# A Helical Minibinder for Candida albicans uS9

The target was uS9, a protein of the small ribosomal subunit of Candida albicans.

Target sequence: MSTQSVQTFGKKKTATAVAHVKAGKGLIKINGSPITLVQPEILRFKVYEPLTLVGLDKFQGIDIRVKVTGGGHVSQVYAIRQAIAKGLVAYHQKYVDEASKNELKKIFASYDKTLLVADSRRMEPKKFGGRGARARFQKSYR

The site was largely helical. Target residues F45, Y48, L51, T52, L53 and L56 formed a mostly nonpolar surface, with Y111 alongside. E41 and R44 lay toward one end, and D57, Q60 and the K25 to L27 loop toward the other.

Starting binder sequence: ESEEEMKRKPVTMARRLLKFLRKGKGNPETVEQAKTMLREHLSYLGDDPEGLEIAAEFEEWLRENQ

The predicted pose of the binder on its target:
């Protein structure tokens, strides 16, 4: 019996996320917990990005189960978001059509390329120190 | 979606979540997830005028979909 499913991978530093995407009813779990419980809370919106960018209607016909291991919380969030985005694209490529797959890739890439492509420059952090002192201004204008 | 809309990320995302709910075609699992996500975005937006507008529309939707 054939089941519509794909498996994709997201990576950030030492964190690895594996997304199992199957035809389903909109279930999205991360390590057995709902996606809305992902920690840390301040980065949870980043995990939501694949969902809100293309719309939840694209997700309600599939179930996504992600297992993430390794790295810290921040790296895991980035790995998870990548695994989900790649999973949706792969599912559409295999089971929907090339046009819808290309539309999804375009939406994700124009927003943030790291949704589809790993940031390999971060595999060995040395003296670089990331982005330095970010403007945590509060303003928060943002 | 346009780049301009992307620059107001939390507002844009909240509107998309509400638009999904208004379609009335979501699976129960996805509908509950959308409601949770929308509440989180509205909480983040706080007293932002556009956020309050979306919150009022969401309350109307909740009343109609009880």
């Amino acid at each position: 019996m054939s089941t519509q499913s794909v498996q994709t991978f997201g990576k950030k530093k030492t964190a690895t996320a594996v997304a199992h995407v199957k035809a389903g009813k909109g279930l999205i779990k991360i390590n057995g917990s709902p996606i809305t419980l992902v920690q840390p809370e301040i980065l949870r919106f980043k995990v939501y990005e694949p969902l809100t960018l293309v719309g939840l209607d694209k997700f309600q016909g599939i179930d996504i189960r992600v297992k993430v291991t390794g790295g810290g919380h921040v790296s895991q969030v980035y790995a998870i978001r990548q695994a989900i985005a790649k999973g949706l694209v792969a599912y559409h490529q295999k089971y929907v059509d090339e046009a819808s797959k290309n539309e999804l890739k375009k939406i994700f890439a124009s927003y943030d390329k790291t949704l589809l492509v790993a940031d390999s420059r971060r595999m060995e952090p040395k003296k670089f120190g990331g982005r330095g002192a970010r403007a945590r201004f509060q303003k928060s204008y943002r | 979606e346009s780049e301009e809309e992307m620059k107001r990320k939390p507002v844009t995302m909240a509107r998309r979540l509400l638009k999904f709910l208004r379609k009335g075609k979501g699976n129960p699992e996805t509908v509950e997830q959308a409601k949770t996500m929308l509440r989180e975005h509205l909480s983040y937006l706080g007293d932002d005028p556009e956020g309050l507008e979306i919150a009022a529309e969401f309350e109307e939707w909740l009343r109609e979909n009880q």

This 66-residue binder met the site with its first two helices and the loop between them. All complexes described here were computed models, and all binding outcomes were predictions drawn from them, not measurements. Each candidate was compared with its parent, the best design up to that point.

## The two helices and their connecting loop

The first candidate combined M6L and R16K in helix 1. Binder M6 had no stable partner, while R16 hydrogen-bonded to the backbone of target L53. With these edits, predicted binding was flat against the parent, which was retained. L6 found no partner either, and K16 rested against target T52 without the hydrogen bond, suggesting that this bond contributed little.

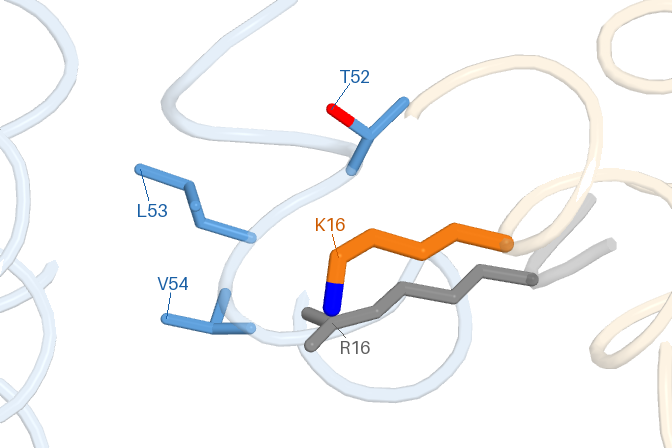
Binder edit R16K near target T52, L53 and V54, with the old side chain in gray, the new one in orange and target residues in blue. Only one of the repeated predictions is pictured each time, with dashes for its possible hydrogen bonds; some don't hold up in repeat predictions, and the text doesn't count them.

Next came K9R in helix 1 and Q33L in helix 2. Binder K9 lay against target Y111, and Q33 grazed a patch including target I28, I35, L51 and L56. The binder was predicted to end up binding better, and both edits were carried forward. The contacts hardly changed and did not explain the gain. Leucine may have suited the nonpolar patch better than a polar amide, although neither edit was tested alone.

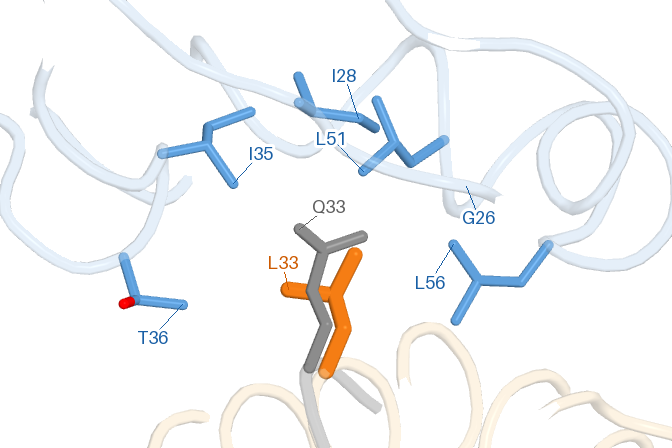
Binder edit Q33L among target I28, I35, T36, L51 and L56.

P10M in helix 1 was paired with K25D in the loop. Binder P10 made no lasting contact, and binder K25 only brushed target Q60. Against the parent, the pair was predicted to give a better binder, and both edits were kept. M10 now reached target F45, while D25 remained peripheral. Covering the aromatic ring or removing a proline from the helix could have helped, as could the altered loop charge.

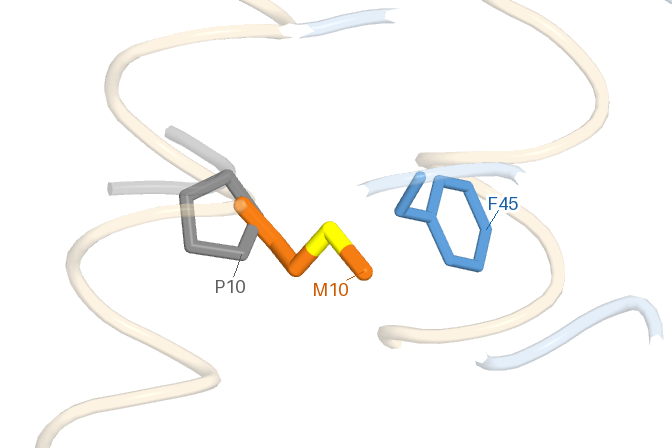
Binder edit P10M beside target F45.

T30V and H41F both altered helix 2, where binder T30 touched target L56 and Q60, and H41 touched target F45 and Y48. Modelled association was disfavored relative to the parent, and the edits were dropped. V30 added target G26 and F41 added target T52, but binder M13 lost target L53 and Y111. The larger ring may have shifted the binder, trading contacts elsewhere for local ones.

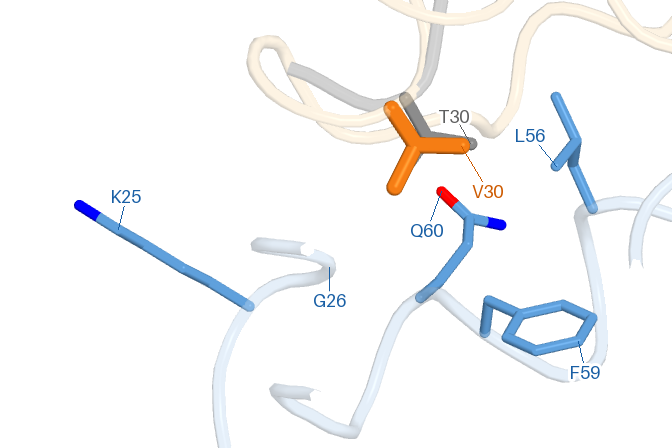
Binder edit T30V with target G26, L56, F59 and Q60.

Another candidate joined F20Y in helix 1 to E40R in helix 2. Binder F20 covered target L56, D57 and Q60, while E40 formed a salt bridge with target R44 and a hydrogen bond with target Y48. The variant kept its predicted affinity and was not adopted. Y20 gained a hydrogen bond to target Q60. R40 paired with target E41 but sat near the positive target R44, so gains and costs may have cancelled.

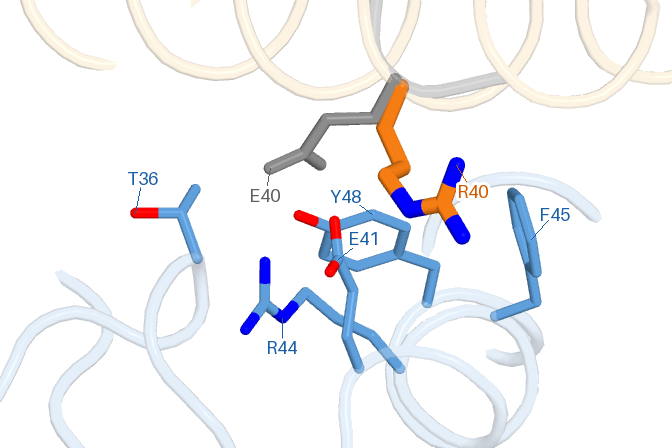
Binder edit E40R with target E41, R44, F45 and Y48.

M10G removed the binder side chain lying on target F45, and the accompanying T30I enlarged the one against target L56 and Q60. Computed binding was level with that of the parent, which stayed in place. G10 had no stable contact, whereas I30 also reached target G26 and F59. Either the methionine contact was dispensable or the isoleucine made up for it.

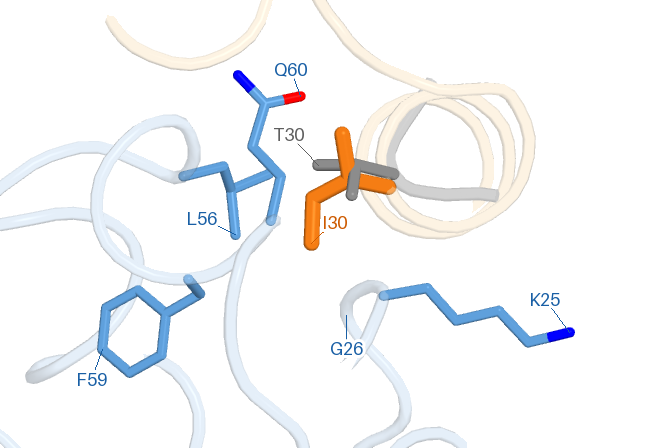
Binder edit T30I with target G26, L56, F59 and Q60.

## The nonpolar center and its borders

L17Y in helix 1 came with E29V in helix 2. Binder L17 sat on target T52 and L56, and E29 skimmed target K25 and L27. In the prediction, the binder ended up binding about as well as before, and neither edit was kept. Y17 preserved the leucine's contacts and hydrogen-bonded to target T52, while V29 settled against target L27. These additions brought no evident net benefit.

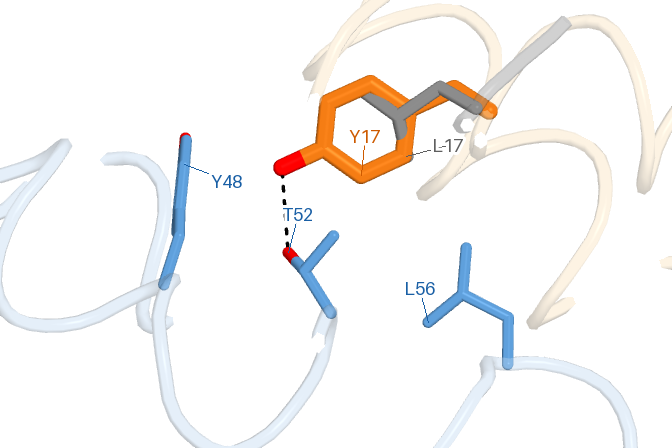
Binder edit L17Y near target Y48, T52 and L56.

The same binder positions, one on target T52 and L56 and the other beside the target loop, then received L17F and E29R. This was predicted to leave a poorer binder than the parent, so it was set aside. F17 held the same partners, and R29 hydrogen-bonded to the backbone of target K25. Binder M13, however, lost target L53 and Y111, and binder M37 lost target L56, which suggested a less snug overall fit.

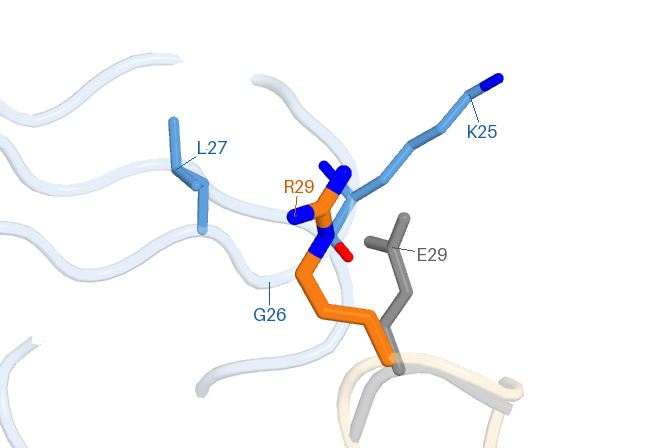
Binder edit E29R beside target K25, G26 and L27.

M37F was a single edit in helix 2, where the methionine nestled against target Y48, L51 and L56. Predicted association was strongly disfavored relative to the parent, and M37 was retained. F37 reached target I35 but no longer L56, and binder F20 and N27 each lost an interaction with target Q60. A rigid ring probably could not fit where the flexible methionine did, even though both side chains are hydrophobic.

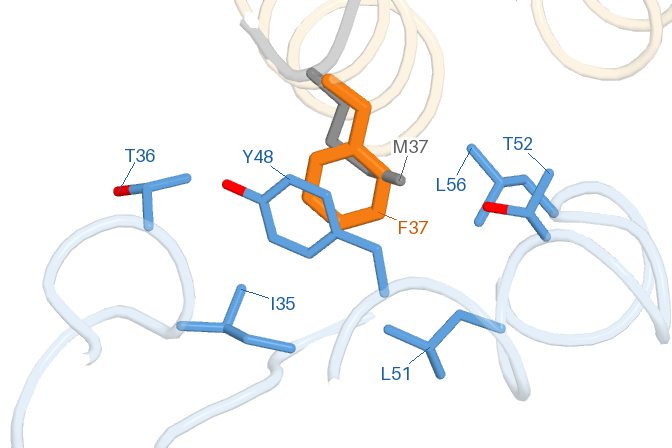
Binder edit M37F among target I35, Y48, L51 and L56.

R9K and R16I followed in helix 1. Binder R9 lay along target Y111 and hydrogen-bonded to it, while R16 lightly touched target T52 and L53. The variant probably lost predicted affinity and was not taken further. K9 formed a salt bridge with target D112 but approached the positive target residues K46 and R81, and I16 leaned on target T52. Charge repulsion may have contributed, though the two edits could not be separated.

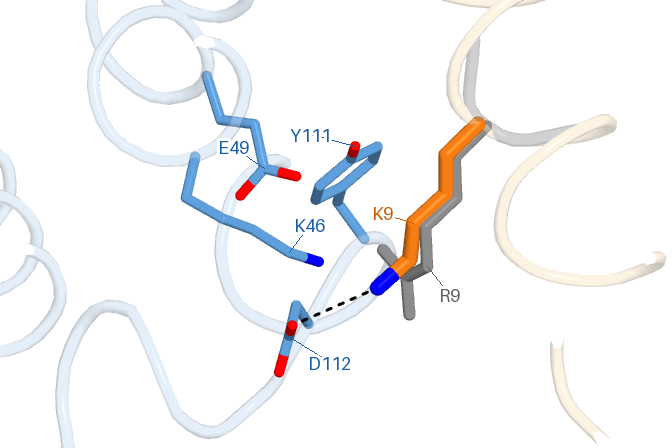
Binder edit R9K near target K46, E49, Y111 and D112, with the old binder laid onto the new pose.

L33F and H41N were combined in helix 2. Binder L33 loosely faced the patch around target I35 and L56, and H41 rested on target F45 and Y48. Predicted binding was sharply down against the parent, and both edits were discarded. F33 pressed against target I35, T36, Y48 and L56, while N41 exchanged its aromatic packing for a hydrogen bond to target Y48. Crowding at position 33, lost packing at 41, or both could have been responsible.

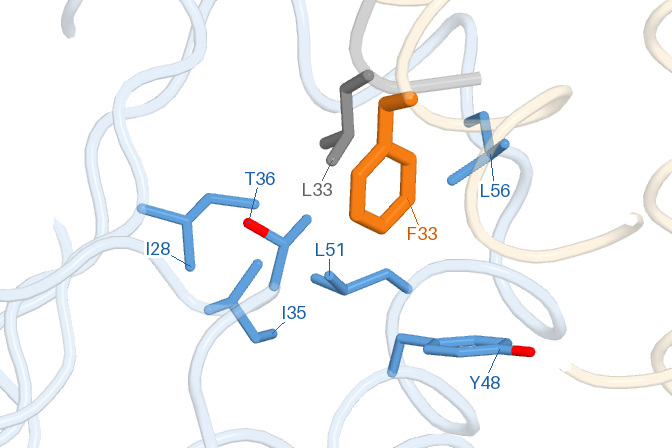
Binder edit L33F among target I35, T36, Y48 and L56.

E1Y at the amino terminus accompanied M13T in helix 1. Binder E1 scarcely reached target K46, whereas M13 spanned target T52, L53 and Y111. The binder was expected to end up binding far worse, and the parent stood. Y1 hydrogen-bonded to target K46, but T13 reached only target T52. A short, branched residue less suited to a helix seemed the likelier cause, although it was not tested alone.

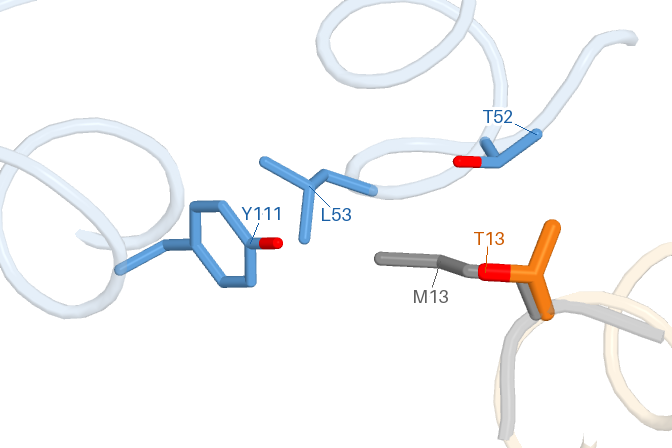
Binder edit M13T with target T52, L53 and Y111.

L17Y then reappeared alongside L33Q. Binder L17 contacted target T52 and L56, and L33 bordered the patch around target I35. The combination was predicted to leave a far poorer binder than the parent and was rejected. Y17 again hydrogen-bonded to target T52, and Q33 bonded to the backbone of target G26. Since L17Y had been tolerated alongside E29V, the result pointed indirectly to a preference for leucine at position 33.

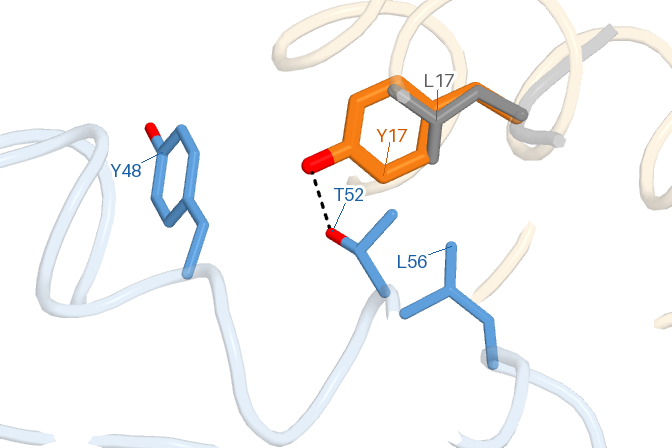
Binder edit L17Y with target Y48, T52 and L56.

## The aromatic residues and the charged rim

R16N and H41I changed one position in each helix. Binder R16 made glancing contact with target T52 and L53, and H41 lay against target F45 and Y48. Computed association was on par with that of the parent, which was retained. N16 hydrogen-bonded to the backbone of target T52, and I41 touched only target F45. Histidine thus appeared replaceable, perhaps provided that a compact side chain still met that ring.

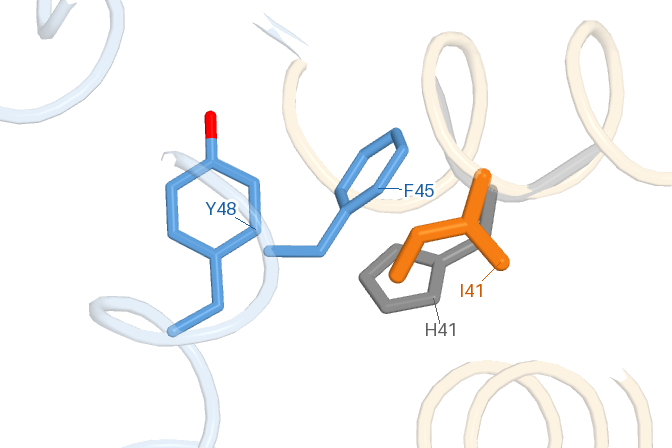
Binder edit H41I beside target F45 and Y48.

S43R altered a helix 2 serine that had no persistent contact with the target. This variant gained predicted affinity and became the parent. R43 formed a salt bridge with target E41, and binder R9 gained one with target E49. Because the edit stood alone, the improvement could be assigned to it. The long arginine probably helped by reaching an unpaired acidic residue without sacrificing existing contacts.

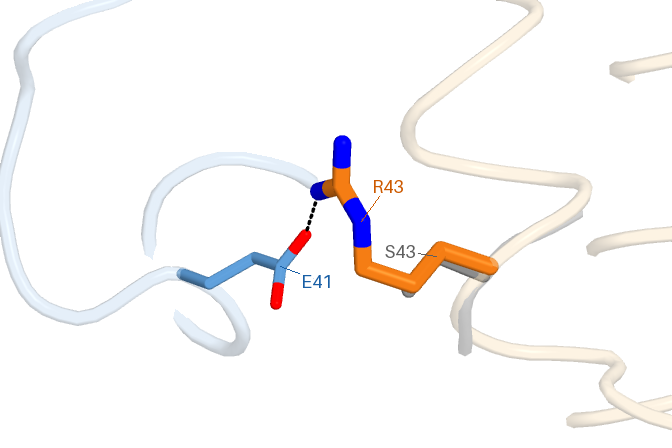
Binder edit S43R beside target E41.

R9K was next paired with E29F. Binder R9 now engaged target E49 and Y111, close to the positive target K46, and binder E29 touched target L27. Predicted binding was flat against the parent, so neither edit was carried forward. K9 kept its hold on target Y111 but lost the salt bridge, while F29 covered target G26 and L27. Lysine may have been adequate, or the phenylalanine may have offset a loss.

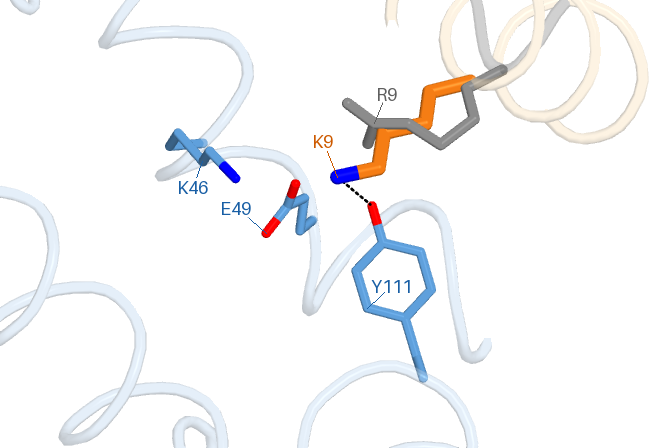
Binder edit R9K with target K46, E49 and Y111.

R9W and H41W placed a tryptophan in each helix, replacing the binder arginine at target E49 and Y111 and the histidine at target F45 and Y48. The modelled binder ended up binding far worse, and the edits were dropped. W9 touched target E49, Y111 and F137 without the arginine's polar bonds, and W41 added target T52. Binder M10, M13 and L17 all lost contacts, suggesting that the added bulk displaced helix 1.

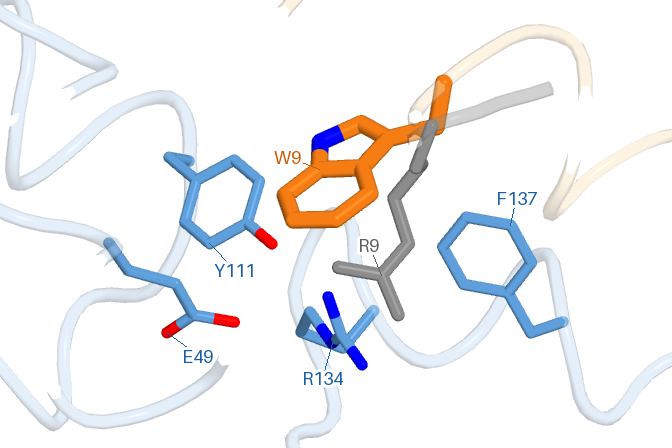
Binder edit R9W with target E49, Y111, R134 and F137.

R9H alone replaced the binder arginine that bridged to target E49 and hydrogen-bonded to target Y111. Against the parent, it was predicted to leave a poorer binder, and R9 was kept. H9 still touched target Y111 but made neither polar bond, and binder M13 and L17 lost target L53 and T52, respectively. Shorter than arginine or lysine and mostly uncharged, histidine probably anchored this end of the helix less well.

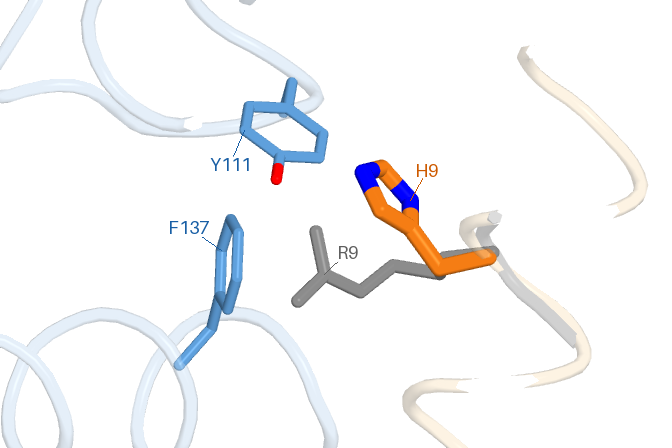
Binder edit R9H near target Y111 and F137, with the old binder laid onto the new pose.

## The interface as a whole

The best design was the S43R candidate, which also carried K9R, P10M, K25D and Q33L. It was predicted to bind far better than the starting binder, and its interface was modelled with confidence.

Final binder sequence: ESEEEMKRRMVTMARRLLKFLRKGDGNPETVELAKTMLREHLRYLGDDPEGLEIAAEFEEWLRENQ

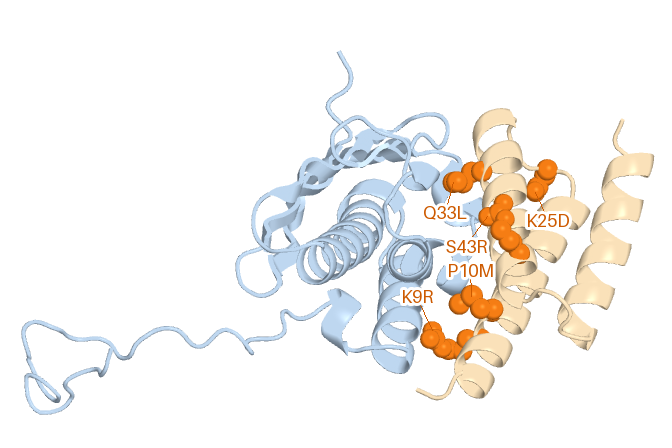
The whole final complex, with the target in pale blue, the binder in pale orange and the side chains that differ from the start as orange spheres.

The predictions favored a closely fitted nonpolar center. In helix 1, binder M13, L17 and F20 covered the target surface from T52 to Q60. In helix 2, binder M37 met target Y48 and L51, while H41 and Y44 joined M10 around target F45. The clearest preference in this center was for flexible methionine over phenylalanine at binder position 37. Paired edits also suggested a long nonpolar side chain at 13, leucine at 33, and a medium-sized residue such as histidine or isoleucine at 41.

Around that center, the models favored long charged side chains facing opposite charges: arginine at binder position 43 for target E41, and arginine, or possibly lysine, at 9 near target E49 and Y111. Binder E40 paired with target R44, and binder N27 hydrogen-bonded to target K25 and Q60. The predictions argued against histidine at position 9 and phenylalanine at 37 and, less directly, against larger aromatic rings at 9, 33 or 41 and small or amide-bearing polar residues at 13, 33 or 41. They favored adding contacts where the existing fit of both helices was preserved.